An aspartate on a helix of phosphoserine phosphatase from Mycobacteriales is the most distinctive residue of the site considered here, since several polar side chains of a 92-residue minibinder converge on it. Around it lie charged helical residues, short stretches of strand and a hydrophobic patch. All structures and binding effects described below are model predictions, and experiments might show something different.

Target sequence: MTLLHIFDMDGTLLRGTSASLLLAEHLEVVDEVHDLERASAAGKLSNREFHRRTHRLWQGRLTPEAIHDVFTSAPWMNGLAEVFADIDERGDISAVISMSPRFFVDGLRERGAHYVYASENPLDRQFDPDGVLEGEDKVRIAQSLLHKLREILPVDDDIKIVAYGDSYTDIPLFESGVPSVAVNASPVVEALATTSYRGRDLTRVLALGRALATNSDCPAMRR

Starting binder sequence: SSLRDRLAEFARGFPELVRFLSDLVDGARSGRDGALADVARAHPRFASMVNEERLQIMYASMRRSLDDPDRAQRFLAQHHGVLEDFRERARQ

Predicted structure:
Amino acid sequence: MTLLHIFDMDGTLLRGTSASLLLAEHLEVVDEVHDLERASAAGKLSNREFHRRTHRLWQGRLTPEAIHDVFTSAPWMNGLAEVFADIDERGDISAVISMSPRFFVDGLRERGAHYVYASENPLDRQFDPDGVLEGEDKVRIAQSLLHKLREILPVDDDIKIVAYGDSYTDIPLFESGVPSVAVNASPVVEALATTSYRGRDLTRVLALGRALATNSDCPAMRR
Amino acid sequence: SSLRDRLAEFARGFPELVRFLSDLVDGARSGRDGALADVARAHPRFASMVNEERLQIMYASMRRSLDDPDRAQRFLAQHHGVLEDFRERARQ
């Protein structure tokens, strides 16, 4: 059996924040990004239009060095690199699927994630709405990755998925029938997940996800 | 199949990449302190594509995979993204 761990980034691996907010703090445009996030949360702004407008805020103002500095100082969950290394040591697979731009999310591959999938918004080009990921794309990407892994791993190896997330973008993957851990999540997402965690320690999140993969008929947890 | 054989097949058609991956396997098998640094210095075309931390993670995974065919197959599944980046560089 091989366990495929699928992590969201914003709010899940990042504690209480998003890549967009961290970049906005660096550029001193937090009020602008908060307004866009409120409009998005109210259903008044599509995810693609959110990315279009934030792309305009980033273009010409972010350097690779600035992005690296924001990433390095970000409030990551405790044990981030340890968790990715432990997944590797066990012969399992880690993947990050994030709607945030690849220029930020790719830093997680440098921290030991095996696979990184992100919205394609290169800052040296015009915005492309087809590069933006949506929650339904997480299901498609997970299925595509599973197919790739079946081509590489032994034919008799059973590959199981565990998903980790905090927000509405994770609902399609959680509803696809995979075991799930809601990580510091909204009440709606907690209600849909198999189990939940509140805290700062990603090694505890990993332990919960592994426990789900070994259960046959046990409910995740009572609340 | 051994890890060396699987990596040689992955890199088929790209002699410099075959050499880089073979040198990594030899370094990992030796267990010598500094072997990874020596391989990275000898192959800047590929080693410069990842930071030192990521290269160390892959190298540690290679050590665990040297003599275990199941782990060798898992190594390819785990590190396919980085290996594909190396192969794309080799095409350039």

Each round makes substitutions in the binder and compares the variant with the running best, initially the starting design. Substitutions are carried forward only when they improve on it.

## Round 1: Leu76Phe

Leu76, in the binder's sixth helix, only grazes target Ile152. The Leu76Phe variant is predicted to engage the target less strongly than the running best does. The ring makes the same marginal contact, so its added bulk appears to gain nothing, although the contacts do not explain the decline.

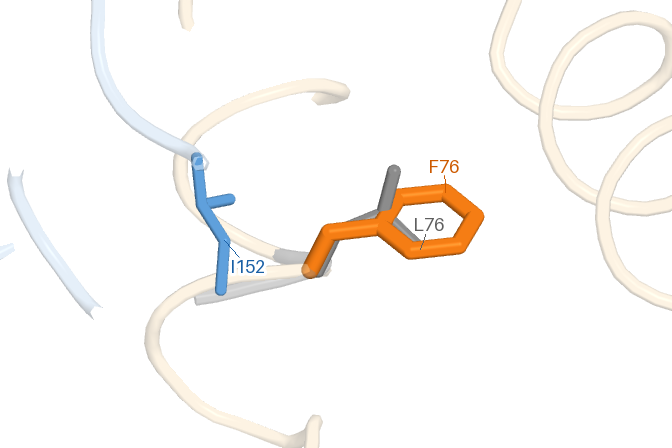
Leu76Phe beside target Ile152, with the old side chain in gray, the new one in orange and the target in blue. Throughout, dashed lines are the polar contacts of just the one model drawn; the description keeps to bonds found in a majority of the models.

## Round 2: Arg64Tyr

Arg64, in the binder's fifth helix, forms a salt bridge with that central aspartate, target Asp88, and rests against neighbouring Glu89. Carrying Arg64Tyr, the binder forms a predicted interaction far weaker than that of the running best. No reliable bound arrangement emerges, plausibly because a neutral ring cannot replace a flexible, positive side chain facing two carboxylates.

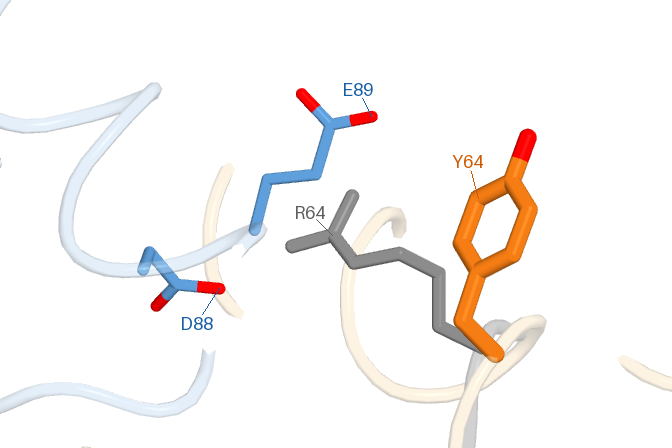
Arg64Tyr laid onto the earlier design's pose, with target Asp88 and Glu89.

## Round 3: Gln78Asn + Gly81Tyr

In the binder's sixth helix, Gln78 hydrogen-bonds to the backbone of target Asp88 and Asp92 and lies against Asp88, Gly91, Ile93 and His114. Binder Gly81 just reaches target Arg109. Introducing Gln78Asn + Gly81Tyr gives a large decline in computed binding. The binder can no longer be placed with confidence. The shorter amide may fall short of its partners, or tyrosine may crowd the interface, but the two effects cannot be separated.

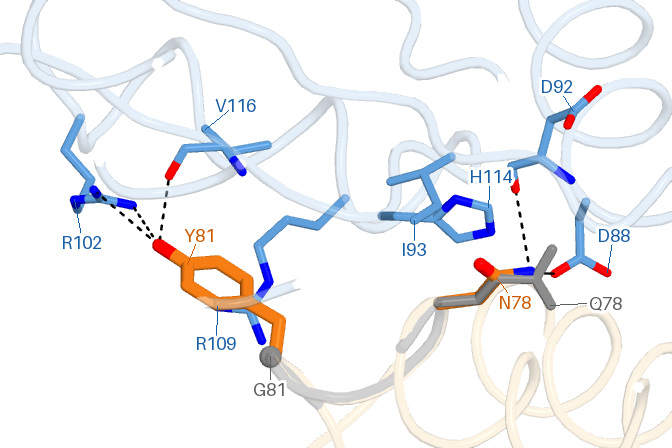
Gln78Asn + Gly81Tyr among target residues including Asp88, Asp92, Arg109 and His114.

## Round 4: Ala77Lys

Binder Ala77, also in the sixth helix, sits against target Ile152 and Leu153, while its backbone hydrogen-bonds to target Tyr115. With Ala77Lys applied, binding is expected to be greatly reduced. The variant has no dependable pose, probably because a long, charged side chain is costly to bury among hydrophobic residues.

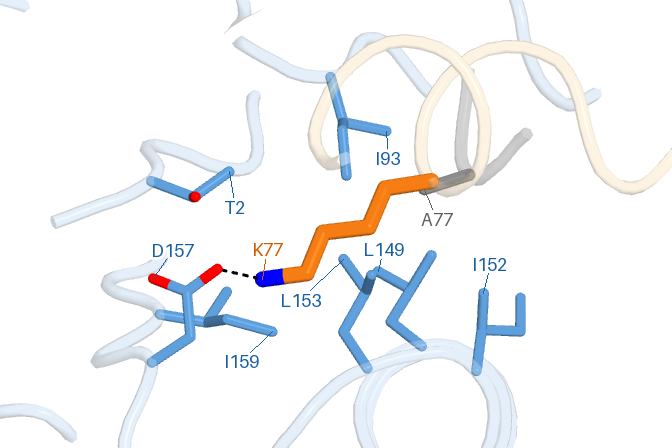
Ala77Lys with target residues including Ile93, Leu149, Ile152 and Leu153.

## Round 5: Arg64Asn + Gln78Lys

This pair replaces two of the binder's partners for target Asp88, the salt-bridging Arg64 and the backbone-binding Gln78. The Arg64Asn + Gln78Lys variant is modelled as engaging the target far less strongly than the running best. Its placement is uncertain. Asparagine lacks arginine's reach and charge, and lysine puts a charge where a neutral amide fitted closely, so either could be responsible.

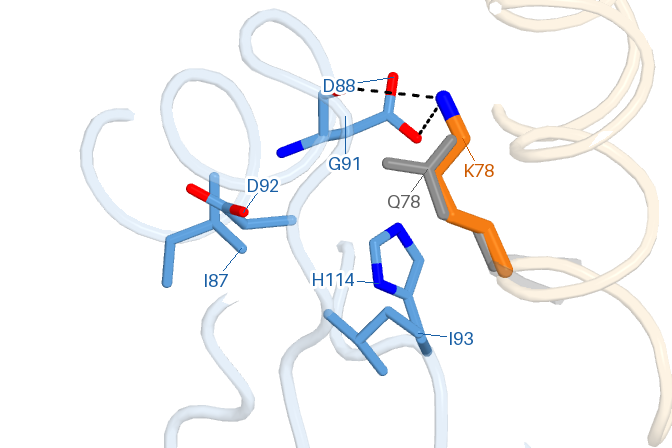
Gln78Lys with target residues including Asp88, Asp92, Ile93 and His114.

## Round 6: Gln73Val + Gln78Thr

Gln73, early in the binder's sixth helix, hydrogen-bonds to the backbone of target Ile152 and touches Leu153 and Pro154, while binder Gln78 holds the target backbone at Asp88 and Asp92. Carrying Gln73Val + Gln78Thr, the binder forms a far weaker computed interaction than the running best. No convincing complex results. Both new residues are branched at the beta carbon, which may strain the helix in addition to removing the amides.

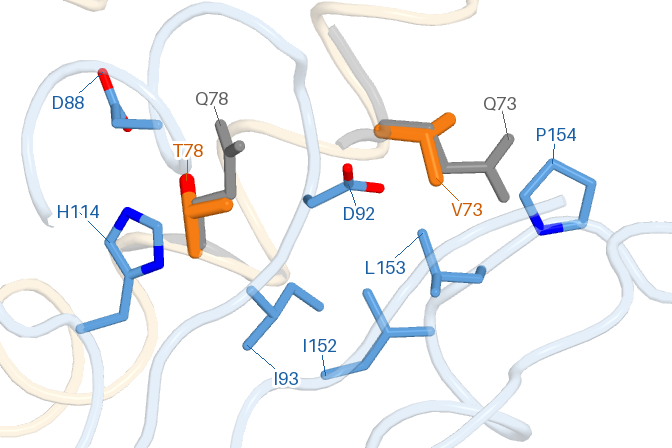
Gln73Val + Gln78Thr with target residues including Asp88, Asp92, Ile152 and Pro154.

## Round 7: Gln73Leu + Asp85Gly

Binder Gln73, bonded to the backbone of target Ile152, now changes together with Asp85, which forms a salt bridge from the same helix to target Arg109. Introducing Gln73Leu + Asp85Gly improves predicted binding, and the variant becomes the running best. Leu73 rests on target Pro154, whereas Gly85 makes no lasting contact. A helix-favoring, nonpolar leucine against the proline ring may outweigh the lost polar bonds, but neither substitution is tested alone.

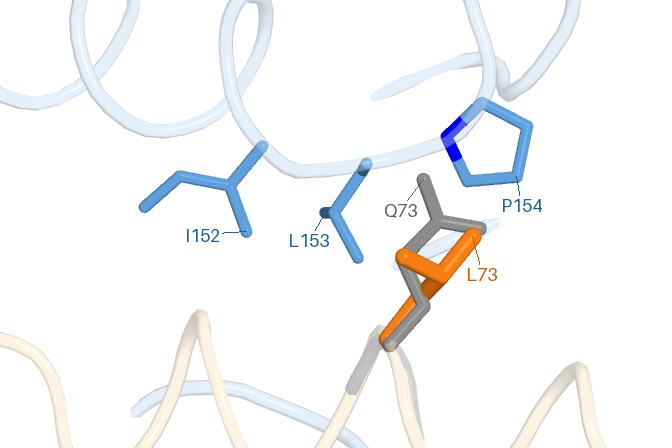
Gln73Leu beside target Ile152, Leu153 and Pro154.

## Round 8: Gly81Gln

In the new running best, binder Gly81 has no persistent contact with the target. With Gly81Gln applied, binding is predicted to be enhanced, and the substitution is kept. Gln81 hydrogen-bonds to target Arg109 and the backbone of Val116, and lies against Tyr115. The gain probably comes from spanning an empty space with an amide that can both donate and accept hydrogen bonds.

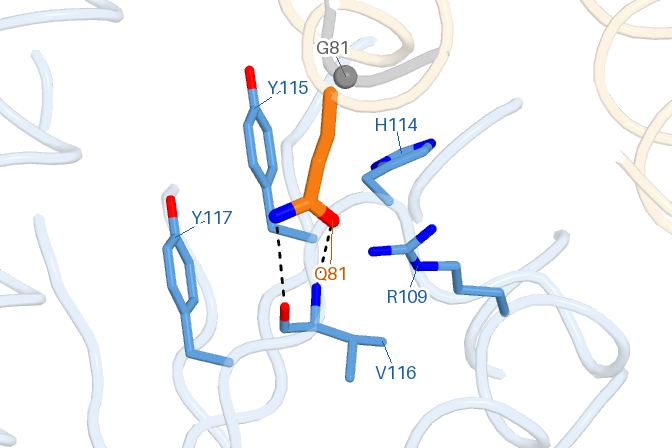
Gly81Gln with target residues including Arg109, Tyr115 and Val116.

## Round 9: Leu76Trp + Ala77Phe

Binder Leu76 skims target Ile152, and binder Ala77 sits against that residue and Leu153. The Leu76Trp + Ala77Phe variant is expected to engage the target less strongly than the running best. Trp76 finds no stable partner, while Phe77 keeps the backbone bond to target Tyr115 and meets Ile93, Lys148, Leu149 and Ile152. Other contacts shift, with binder Leu73 moving from target Pro154 to Ile152 and binder Gln78 leaving target Ile93. The added bulk may therefore displace the helix.

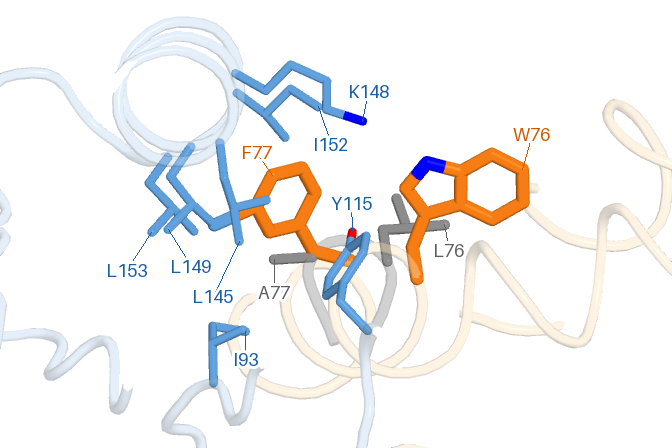
Leu76Trp + Ala77Phe with target residues including Ile93, Lys148, Leu149 and Ile152.

## Round 10: Gln78Lys

Here binder Gln78, with its bonds to the backbone of target Asp88 and Asp92, is replaced alone. Carrying Gln78Lys, the binder forms a modelled interaction far weaker than that of the running best. No trustworthy pose remains. Lysine is thus sufficient for a large predicted loss, perhaps because its length and charge fit poorly beside target Ile93 and His114.

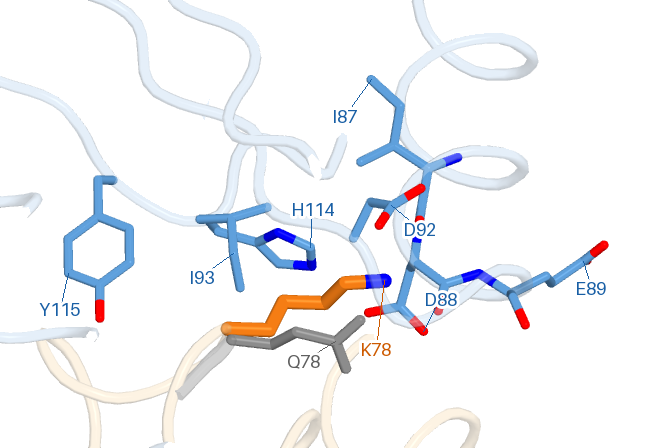
Gln78Lys laid onto the earlier design's pose, with target residues including Asp88, Asp92, Ile93 and His114.

## Round 11: Asn51Ser + Gln81Glu

Asn51, in a binder loop, touches and hydrogen-bonds to target Glu110, and binder Gln81 links target Arg109, Tyr115 and Val116. Introducing Asn51Ser + Gln81Glu gives essentially no shift in predicted binding, so neither is retained. Ser51 still bonds to target Glu110. Glu81 forms a salt bridge with target Arg109 but loses the backbone bond to Val116, and these changes may offset each other.

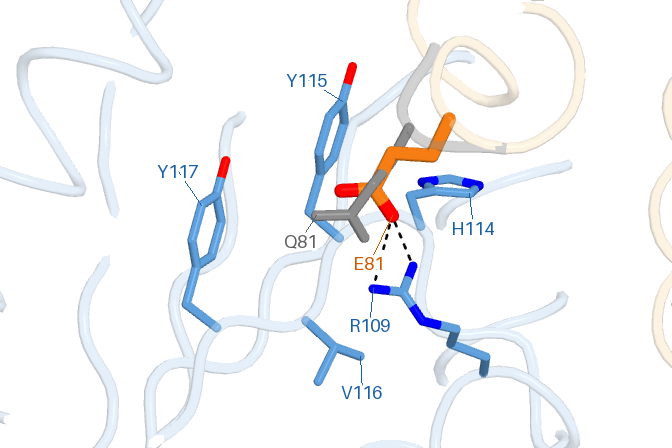
Gln81Glu with target residues including Arg109, Tyr115 and Val116.

## Round 12: Gln78Gly + Gln81Ala

Both of these binder glutamines bond to the target backbone, Gln78 at Asp88 and Asp92, and Gln81 at Val116. With Gln78Gly + Gln81Ala applied, computed binding is roughly maintained, and the running best stands. Gly78 only brushes target Ile93, His114 and Tyr115, as Ala81 does target Arg109 and His114. The contacts do not explain this tolerance. It suggests that lysine at binder position 78 does harm through poor fit more than through lost bonds.

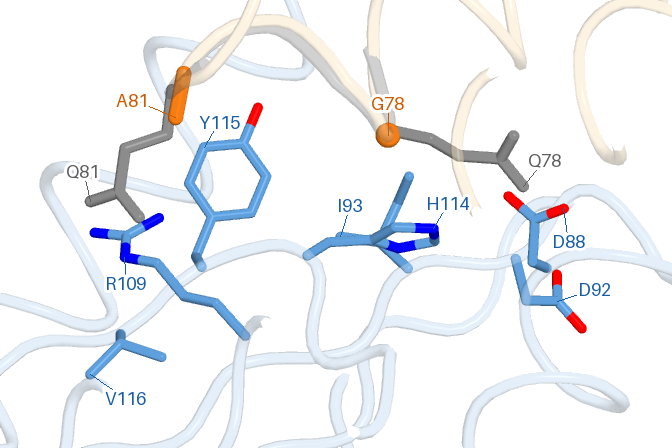
Gln78Gly + Gln81Ala with target residues including Asp88, Ile93, Arg109 and His114.

## Round 13: Arg74Ser + Ala77Trp

Arg74, in the binder's sixth helix, forms a salt bridge with target Asp157 and hydrogen-bonds to Thr2 and the Gly91 backbone. Binder Ala77 faces target Ile152 and Leu153. The Arg74Ser + Ala77Trp variant is predicted to engage the target far less strongly than the running best. Its bound position is unresolved. Crowding by tryptophan would agree with the other enlargements of Ala77, although losing the arginine may contribute.

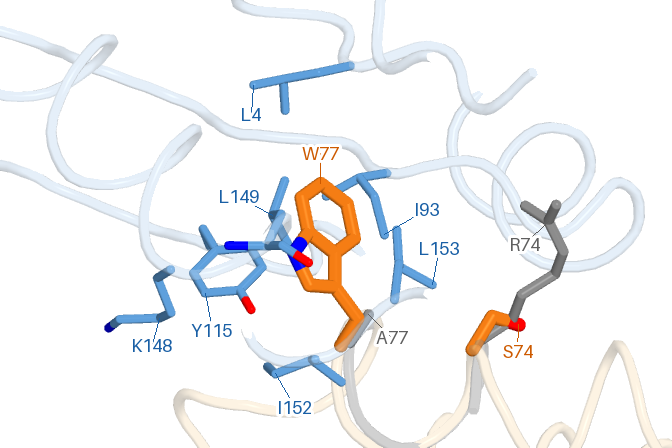
Arg74Ser + Ala77Trp laid onto the earlier design's pose, with target residues including Ile93, Tyr115, Ile152 and Leu153.

## Round 14: Asn51Ser + Gly85Asp

Binder Asn51 bonds to target Glu110, while binder Gly85 has no steady partner. Carrying Asn51Ser + Gly85Asp, the binder forms a stronger predicted interaction than the running best, and both substitutions are carried forward. Ser51 bonds to target Glu110 through both backbone and side chain. Asp85 restores the salt bridge to target Arg109, which also gains a contact with binder Val82 but lies near the like charge of binder Arg54. The restored bridge is a plausible contributor, though it is not isolated.

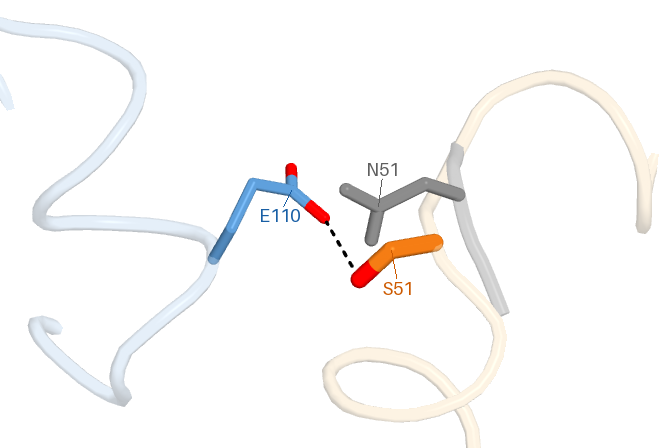
Asn51Ser beside target Glu110.

## Round 15: Gln81Glu + Val82Leu

Binder Gln81 bonds to target Arg109 and Val116, and its helical neighbour Val82 leans on the same arginine. Introducing Gln81Glu + Val82Leu brings a decline in modelled binding. Glu81 keeps its contacts with target Tyr115 and Val116 but forms no salt bridge this time, and Leu82 scarcely reaches target Arg109. A looser hold on that arginine is the likely cause.

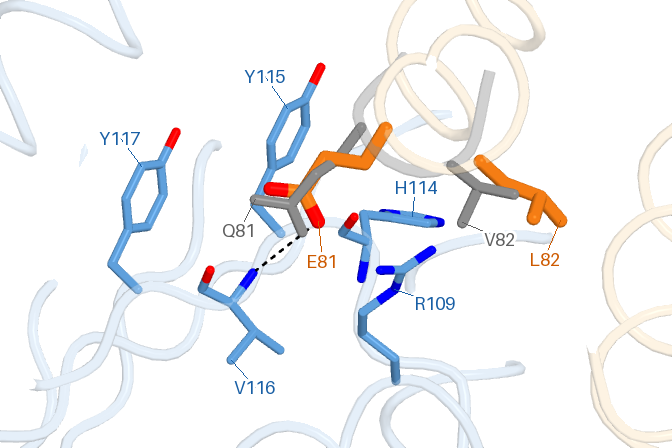
Gln81Glu + Val82Leu with target residues including Arg109, Tyr115 and Val116.

## Round 16: Arg54Lys + Arg74Thr

Arg54, in the binder's fifth helix, bonds to the backbone of target Arg109, near its positive charge, and touches Glu110. Binder Arg74 links target Thr2, Gly91 and Asp157. With Arg54Lys + Arg74Thr applied, binding is expected to stay about level, and the pair is not adopted. Lys54 bonds to the backbone of target Arg109 and Ala113 without the close approach of like charges, while Thr74 only touches target Gly91. Gains at one position may balance losses at the other and elsewhere.

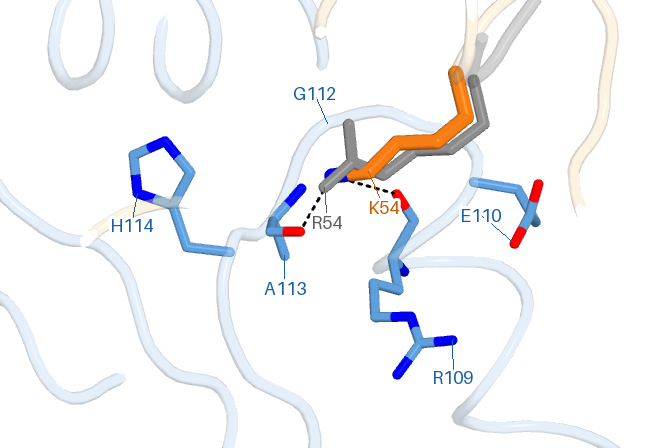
Arg54Lys with target residues including Arg109, Glu110 and Ala113.

## What the predictions favor

The best design overall is that of round 14. It differs from the start by Asn51Ser + Gln73Leu + Gly81Gln and is predicted to bind far better, with a confidently modelled interface.

Final binder sequence: SSLRDRLAEFARGFPELVRFLSDLVDGARSGRDGALADVARAHPRFASMVSEERLQIMYASMRRSLDDPDRALRFLAQHHQVLEDFRERARQ

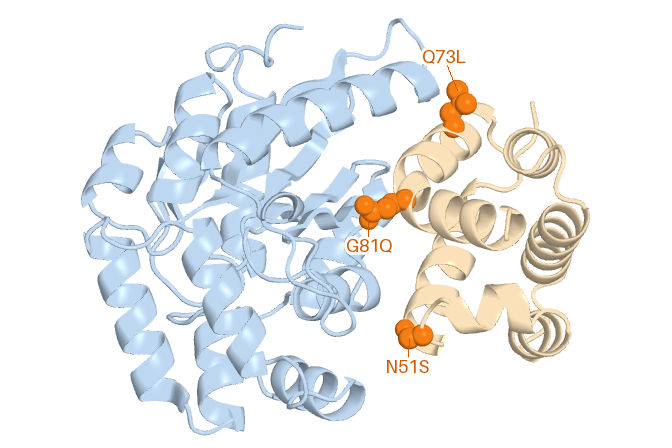
The final complex, with the target in pale blue, the binder in pale orange and side chains that differ from the start as orange spheres.

The predictions favor a binder that surrounds target Asp88 with Ser61, Arg64, Gln78 and His79, with a long, positive side chain at position 64. Target Arg109 is best met by binder Gln81, Val82 and Asp85, and the glutamine is the only improvement isolated by a single substitution. The target's hydrophobic patch suits a small residue at binder position 77 and accommodates leucine at 73, while a small hydrogen-bonding residue at 51 serves target Glu110.

The predictions disfavor tyrosine at binder position 64, lysine at 77 or 78, and aromatic rings at 76 and probably 77. Binder Arg74 and Gln78, despite their extensive contacts, can each give way to a smaller residue in particular pairings, so along the sixth helix it appears safer to trim a side chain than to force in bulk or buried charge.